# Side-chain replacements in a nanobody against a nucleotidyl transferase domain protein

The surface covered by this nanobody combines a largely hydrophobic helical face with a neighbouring strand and a cluster of acidic side chains. It belongs to a polymerase nucleotidyl transferase domain-containing protein from Alphaproteobacteria. All structures and outcomes described here are model predictions, and none comes from experiment.

Target sequence: MKKDAALARLRPFERRLRELGISALYLFGSTARDEAGEASDLDLLFEYDPSRPFSLFDQAGAMLELSDGLGAKMDLVSRRGLRGRVRARVEREMVRVF

Starting nanobody: QVQLQESGGGLVQAGGSLRLSCTTSGFTYIIDYISWFRQAPGEEREFVGEIDRNSGSTRYADSVKGRFTISRDNAKNTFYLQMNSLKTEDTAVYYCARLYSYLDGGLVKWRLDPWGQGTQVTVSS

Predicted complex (target, then binder):
């Protein structure tokens, strides 16, 4: 999937994902670099509001919403879990969805 | 690698009970959670509940809390959804899915797959 197509498909989910507690969403990885093949999974990075509880229940709900809407397999990564060189690499290439 | 199959669906009267099974095969030690979902006709698929494979800790959607219970039998590689006090609005196809994490390029990535094929639950009034 091309980067711009992925962004266009992801943008409509903003309201639903914010209701689940996601405060920001980014595309990264091969799709963000426009290097994805047809079989490539989407790599998504998210942030959540630290003032409210956010659990794997909320994350699973978000993954369900995205899976049903995208028609592509996706991996979800918390921005809070990024460290060191990996953080720098991801943040250099990431593209904000919302 | 990991495969999931639901069973135990059927027709039941309102107020009744039913137990669904989710049998796993393959590398069960790489499953962090088994999550249950359902989809009613014309509706989006919705979360029902989940169980941590290791700790046995569970969480439920508000709509089923107090009526549904998830459990496991590690010896049989099987997870159960016990549904009590069933209502007509519980009519749906029920699915189980694996929720797990893995390392890739120094990233902890989360994925929700595979899914089972689904089992129909119909609650008559």
């Amino acid at each position: 999937m091309k980067k711009d197509a992925a962004l266009a498909r992801l943008r409509p989910f903003e309201r639903r994902l914010r209701e689940l507690g996601i405060s920001a969403l980014y595309l990264f990885g091969s799709t963000a670099r426009d290097e994805a093949g047809e079989a490539s999974d989407l790599d998504l990075l998210f942030e959540y509001d630290p003032s409210r509880p956010f659990s794997l229940f909320d994350q699973a709900g978000a993954m369900l919403e995205l899976s049903d809407g995208l028609g592509a397999k996706m991996d979800l990564v918390s921005r809070r879990g990024l460290r060191g060189r990996v953080r720098a690499r991801v943040e250099r290439e990431m593209v904000r969805v919302f | 690698q990991v495969q999931l199959q639901e069973s135990g669906g059927g027709l039941v009267q309102a107020g009744g009970s039913l137990r669904l099974s989710c049998t796993t095969s393959g590398f069960t030690y790489i499953i962090d959670y088994i999550s249950w979902f359902r989809q009613a006709p014309g509706e989006e698929r919705e979360f029902v509940g989940e169980i941590d494979r290791n700790s046995g800790s569970t969480r439920y959607a508000d709509s089923v809390k107090g009526r549904f219970t998830i459990s496991r039998d590690n010896a049989k590689n099987t997870f159960y959804l016990q549904m009590n006090s069933l209502k007509t609005e519980d009519t749906a196809v029920y699915y189980c899915a694996r929720l797990y994490s893995y390392l890739d390029g120094g990233l902890v990535k989360w994925r929700l797959d595979p899914w089972g094929q689904g089992t129909q639950v119909t609650v008559s009034s």

Residues are numbered sequentially along each chain, without an antibody numbering scheme. At the start, binder Y33 and F47 rest against target L56 and F57, while binder L99 and L112 meet target M63. Framework residues cover target L64. In CDR3, binder W110 forms a backbone hydrogen bond with target L76, flanked by binder K109 and R111, which form salt bridges to the target's aspartates.

## L to Y at position 112

In the prediction, L to Y at position 112 seems to leave affinity intact. This CDR3 residue gives up target M63 and lies against target A60 and L64 instead, while binder R45 trades its contact with target L64 for a salt bridge to target D68. The gains and losses may offset each other, and the starting design remains the current lead.

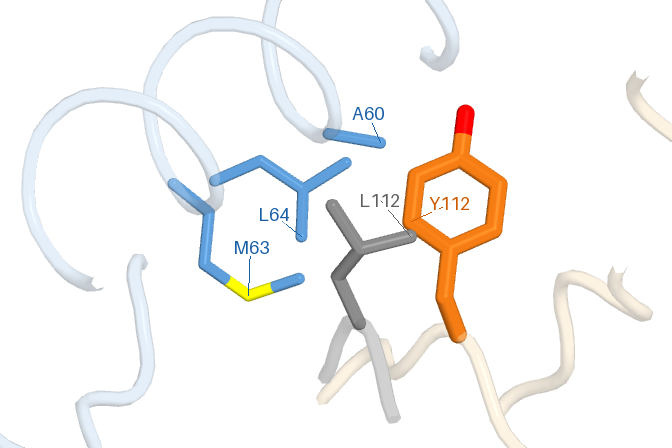
L to Y at position 112, with the old side chain in gray, the new one in orange and target A60, M63 and L64 in blue. In every panel, a dashed line is a polar contact in that particular model; the description keeps to bonds found in a majority of the models.

## L to Y at position 99

L to Y at position 99, when placed in the current lead, shifts predicted binding favorably. The CDR3 leucine touches only target M63. Tyrosine keeps that contact, adds target A60, and hydrogen bonds to target Q59 and the backbone of L56 and A60. A ring with a polar tip probably suits this partly polar stretch of helix. The replacement is carried forward.

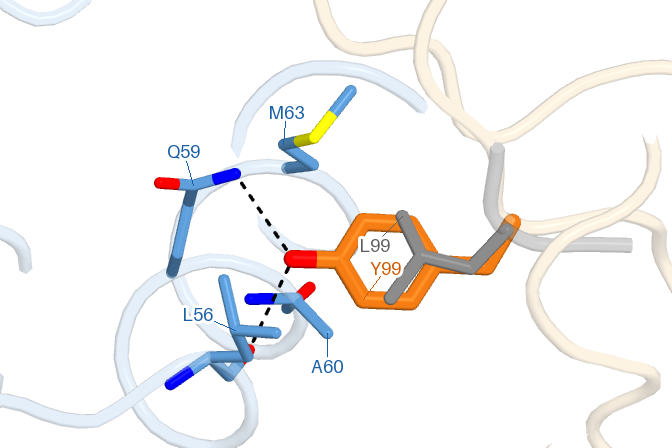
L to Y at position 99, with target L56, Q59, A60 and M63.

## Y to I at position 33

For Y to I at position 33, modelled binding improves relative to the current lead. In CDR1, tyrosine reaches only target L56, whereas isoleucine fits against L56, F57 and A60. Target F57 also leaves binder F47 and meets binder E50, D52 and S57, which suggests that the smaller side chain makes room for it beside CDR2. This variant becomes the lead.

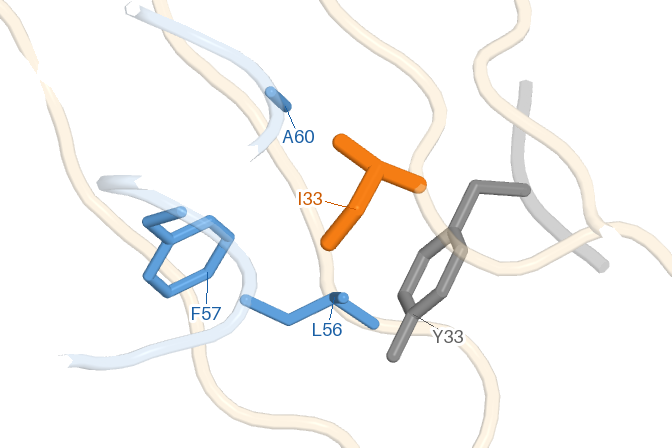
Y to I at position 33, with target L56, F57 and A60.

## Y to L at position 99 and V to P at position 108

All told, the variant with Y to L at position 99 and V to P at position 108 is predicted to bind far more weakly. In the lead, binder Y99 hydrogen bonds to target Q59, and binder V108 only grazes target L76 and V77. The variant cannot be placed reliably, so its contacts offer no explanation. Leucine lacks the hydroxyl and proline may distort CDR3, but their effects are not separated. Neither is kept.

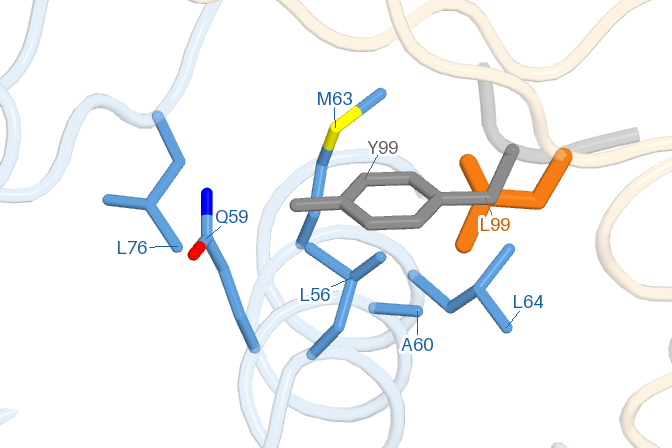
Y to L at position 99, with target L56, Q59, A60, M63, L64 and L76.

## K to R at position 109 and W to Q at position 110

With K to R at position 109 and W to Q at position 110, the binder is expected to bind less tightly. Arginine retains the salt bridge to target D43 and adds one to D75, but leaves V77. Glutamine preserves the backbone bond to target L76 and leans on that residue in place of Q59, and binder Y99 loses its hydrogen bond to target Q59. The added charge pairing apparently cannot make up for these losses, and the lead stands.

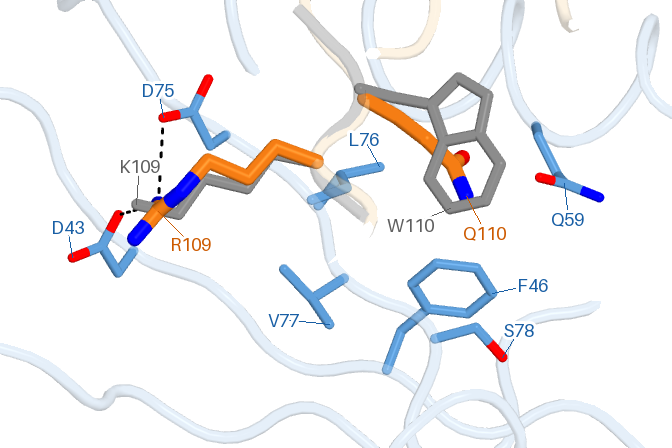
K to R at position 109 and W to Q at position 110, with target D43, Q59, D75, L76 and V77.

## W to Q at position 110 and R to A at position 111

Combining W to Q at position 110 with R to A at position 111 seems to diminish predicted affinity sharply. The backbone bond to target L76 again survives, but alanine cannot form the arginine's salt bridges to target D41 and D75. The drop exceeds that of the previous glutamine variant, pointing to those bridges without isolating them. The pair is dropped.

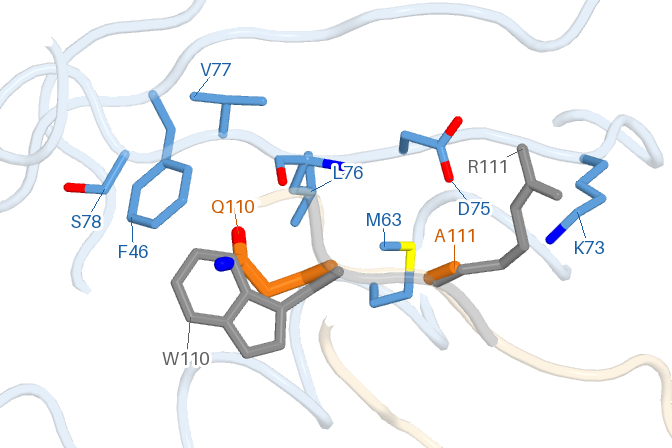
W to Q at position 110 and R to A at position 111, with target M63, K73, D75 and L76.

## D to E at position 52 and L to Y at position 112

D to E at position 52 and L to Y at position 112, placed together in the current lead, shift computed binding favorably. In CDR2, glutamate touches target F57 as aspartate does. Binder L112 meets only target L64 in this background, while tyrosine spans target A60, M63 and L64 and hydrogen bonds to the A60 backbone. Binder R59 also gains a salt bridge to target D58.

Wider coverage of the helix may help, but the same tyrosine is neutral in the starting design, so any benefit from it may depend on E52 or the earlier replacements. Both are carried forward.

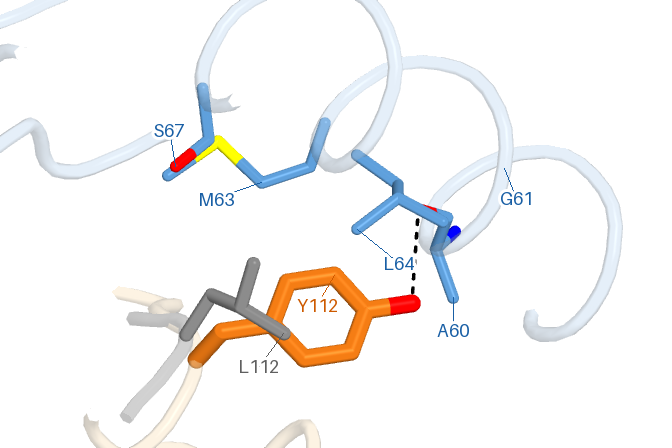
L to Y at position 112, with target A60, G61, M63, L64 and S67.

## I to K at position 31 and D to G at position 113

For I to K at position 31 with D to G at position 113, predicted binding improves over the current lead. The CDR1 lysine lies against target L56, which isoleucine only brushes, and binder W110 settles onto target L76. Binder position 113 makes no lasting target contact before or after, so any effect of glycine is presumably indirect, through CDR3 shape or reduced negative charge. Neither replacement can be credited alone, and both enter the lead.

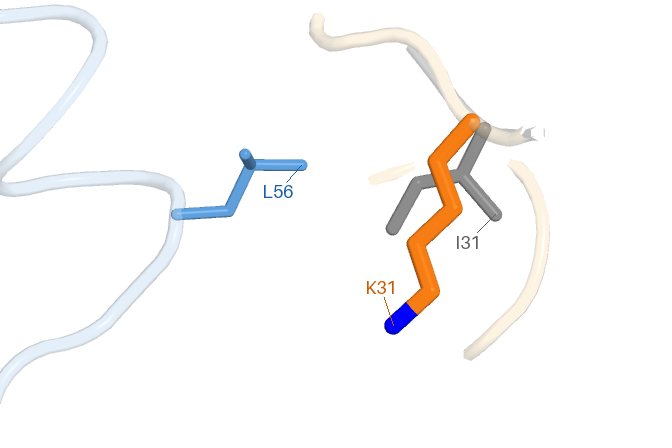
I to K at position 31, with target L56.

## I to F at position 33 and T to Y at position 58

Overall, the variant with I to F at position 33 and T to Y at position 58 is modelled to bind much more weakly. Phenylalanine still touches target L56 and F57, and binder position 58 stays at the margin of the interface. However, binder K31 loses target L56 and binder E52 loses target F57. A ring at position 33 may crowd its neighbours off this patch, though the CDR2 replacement could contribute. The lead is unchanged.

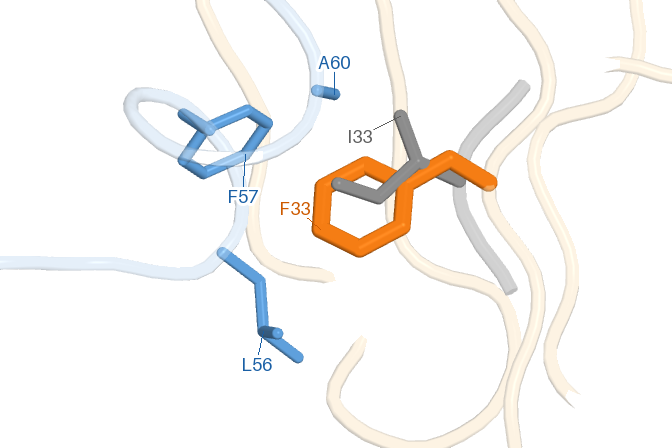
I to F at position 33, with target L56, F57 and A60.

## Y to H at position 99 and Y to F at position 112

With Y to H at position 99 and Y to F at position 112, the binder is expected to hold the target less tightly. Histidine keeps the hydrogen bond to target Q59 and the contacts with A60 and M63. Phenylalanine, lacking the tyrosine hydroxyl, covers target M63 and L64 but no longer reaches A60. Binder K31 also slips off target L56. Neither replacement is adopted.

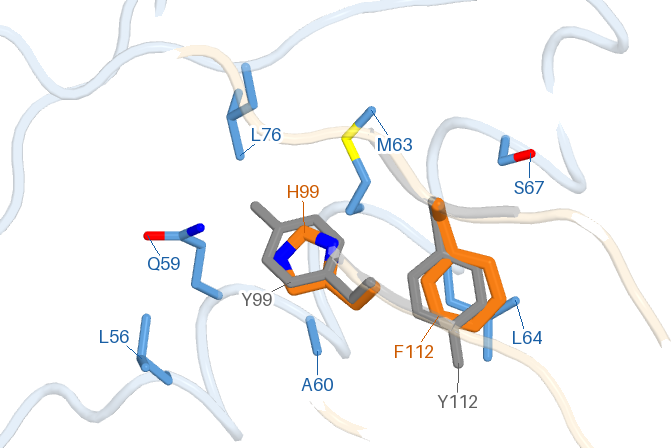
Y to H at position 99 and Y to F at position 112, with target Q59, A60, M63 and L64.

## Y to H at position 99

On its own, Y to H at position 99 seems to leave computed affinity intact. Like tyrosine, histidine offers target A60 and M63 a flat ring and target Q59 a hydrogen bond. This suggests that the preceding loss comes from binder F112, alone or in combination with histidine. The lead retains Y99.

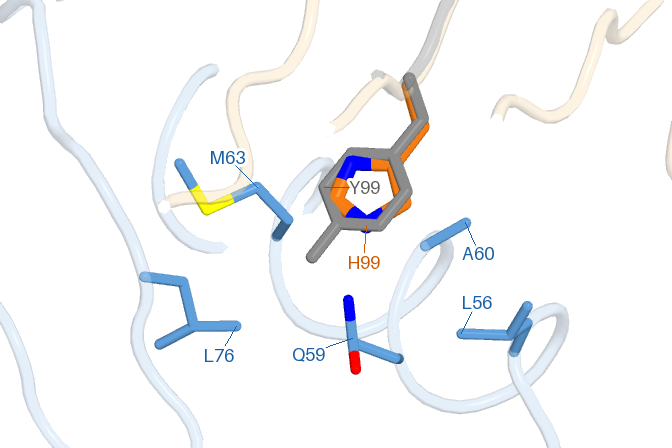
Y to H at position 99, with target L56, Q59, A60, M63 and L76.

## Y to L at position 99

Y to L at position 99, introduced alone into the current lead, shifts predicted binding unfavorably. Leucine makes nonpolar contact with target L56, A60 and M63 but cannot hydrogen bond to Q59. Tyrosine and histidine both make that bond and both fare better, so the site appears to favor a polar ring over a purely hydrophobic side chain. Tyrosine stays.

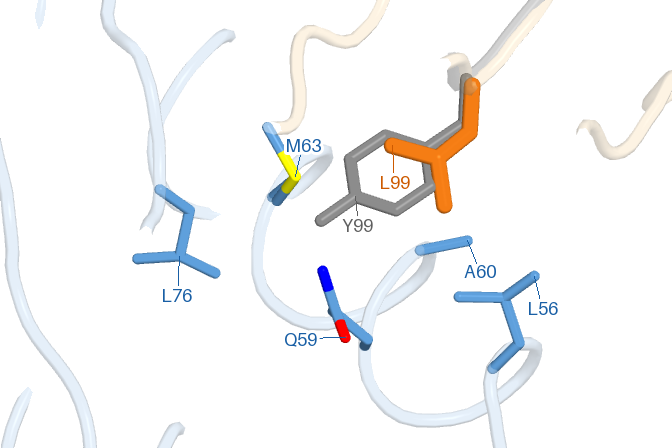
Y to L at position 99, with target L56, Q59, A60, M63 and L76.

## R to Y at position 59 and K to Y at position 109

For R to Y at position 59 with K to Y at position 109, modelled binding deteriorates severely. In the lead, binder R59 rests on target F57, and binder K109 pairs with target D43 while lying across D75 and V77. No dependable binding geometry emerges for the variant. Losing a positive charge beside the acidic cluster is a plausible but unconfirmed cause. Both replacements are discarded.

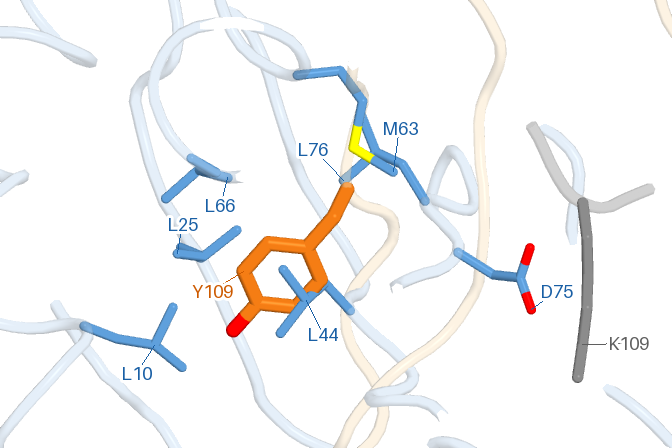
K to Y at position 109, with the variant laid onto the earlier design's pose near target L44, M63, L66, D75 and L76.

## E to V at position 50 and R to G at position 111

All told, the variant with E to V at position 50 and R to G at position 111 is predicted to bind far more weakly. Valine keeps the CDR2 contact with target F57 and adds L64. Glycine removes a positive charge from near target K73, but also abolishes the salt bridges to target D41 and D75. Both variants lacking binder R111 suffer heavily, which implicates those bridges, although each carries a second replacement. The lead stands.

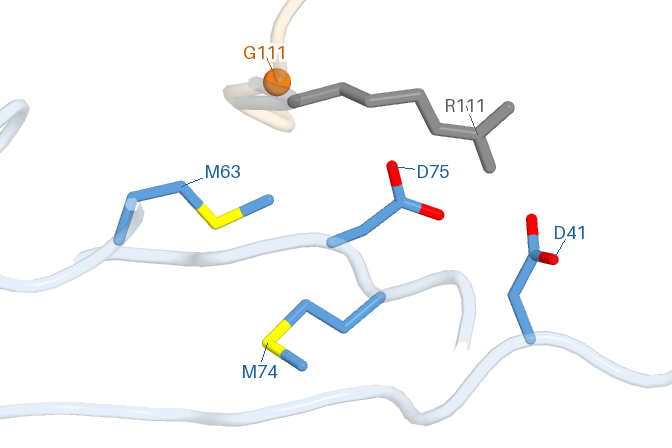
R to G at position 111, with target D41, M63, M74 and D75.

## I to Y at position 33

With I to Y at position 33, the binder is expected to bind much less tightly. The restored tyrosine touches target L56 but not F57, which leaves binder E50 and E52 and returns to binder F47. This reversal supports the idea that a compact residue here lets target F57 sit against CDR2. Isoleucine is retained.

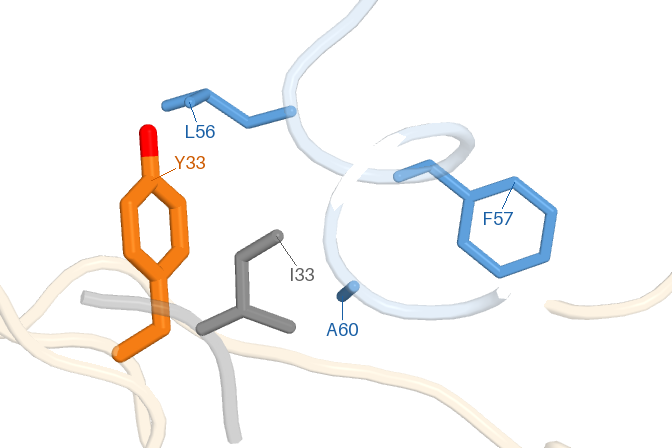
I to Y at position 33, with target L56, F57 and A60.

## G to F at position 106

G to F at position 106 seems to leave predicted affinity about the same. Phenylalanine rests on target V86, which the CDR3 glycine hardly reaches, but binder G105 loses its backbone hydrogen bond to target R89 and binder W110 loses its packing against target L76. These changes may cancel out, and the lead keeps glycine.

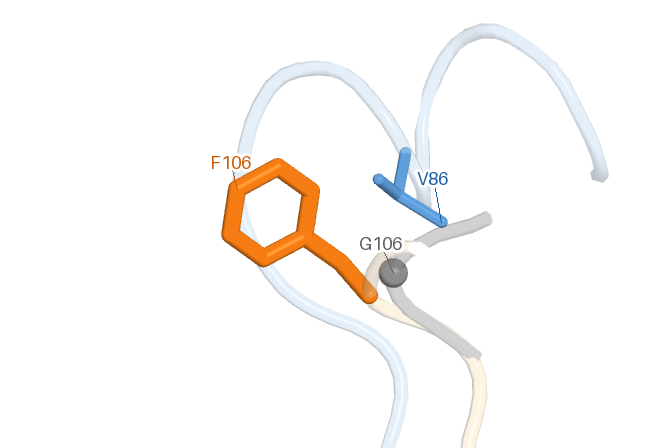
G to F at position 106, with target V86.

## K to W at position 31 and G to W at position 106

K to W at position 31 and G to W at position 106, placed in the current lead, leave computed binding where it was. Binder W31 only skims target L56, where lysine makes full contact. Binder W106 gains target V86, again with loss of the bond to target R89. The added bulk brings no apparent net benefit and is not carried forward.

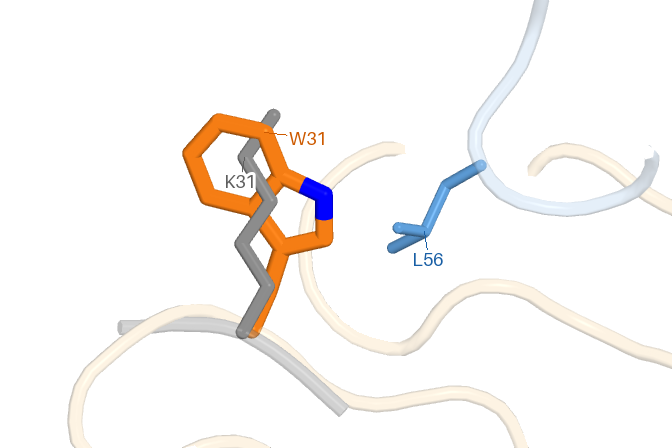
K to W at position 31, with target L56.

## Y to I at position 112

For Y to I at position 112, predicted binding deteriorates relative to the current lead. Isoleucine holds target M63 and L64 but loses A60, as phenylalanine does. In this background, the longer reach of tyrosine appears to matter, and it stays.

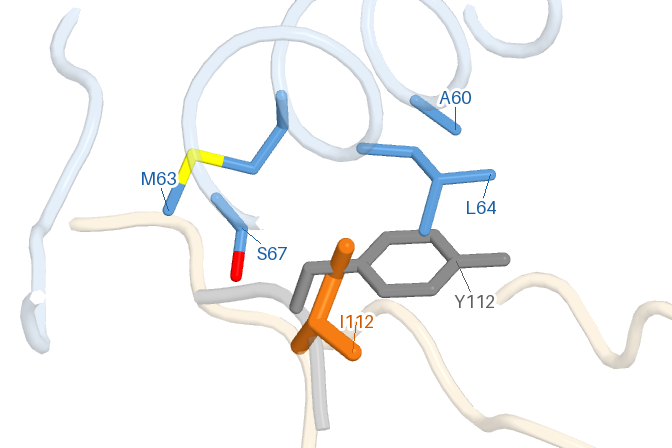
Y to I at position 112, with target A60, M63, L64 and S67.

## I to K at position 33

The variant with I to K at position 33 is modelled to bind far more weakly. It has no reliable placement on the target, so its contacts are unknown. Isoleucine lies against target L56 and F57, where burying a charge would probably be costly. The replacement is not kept.

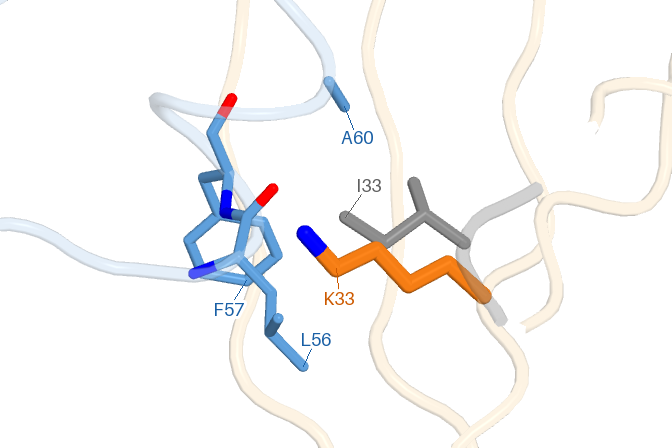
I to K at position 33, with target L56, F57 and A60.

## The final design

The best design overall carries binder K31, I33, E52, Y99, Y112 and G113. It is predicted to bind far better than the starting nanobody, and its interface is modelled with confidence.

Final sequence: QVQLQESGGGLVQAGGSLRLSCTTSGFTYIKDIISWFRQAPGEEREFVGEIERNSGSTRYADSVKGRFTISRDNAKNTFYLQMNSLKTEDTAVYYCARYYSYLDGGLVKWRYGPWGQGTQVTVSS

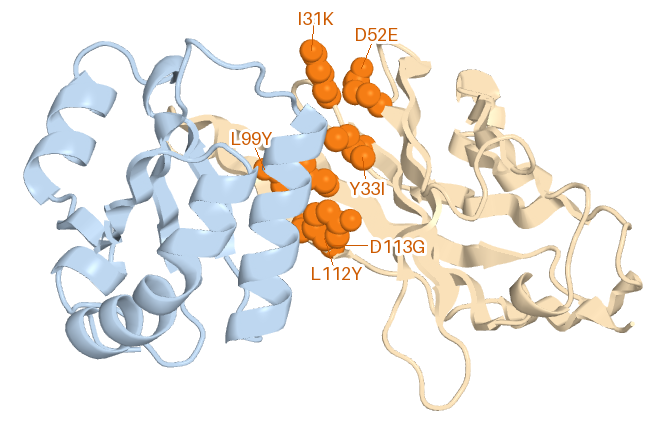
The final complex, with the target in pale blue, the binder in pale orange and side chains that differ from the start as orange spheres.

## What this target wants from a binder

On the helical face, the predictions favor a compact hydrophobic residue at binder position 33, against target L56 and F57. They favor a hydrogen-bonding ring, tyrosine or histidine, at binder position 99 beside target Q59. With the other replacements in place, they also prefer tyrosine at binder position 112, spanning target A60, M63 and L64.

Along the strand, the favored designs keep binder K109, W110 and R111, which supply a backbone bond to target L76 and positive charges for target D41, D43 and D75. This preference rests on paired replacements only.

The predictions argue against aromatic residues or lysine at binder position 33, leucine at 99, shorter side chains at 112 and loss of the positive charges at 109 and 111. Large aromatic residues at binder positions 31 and 106 bring no predicted gain in the variants examined.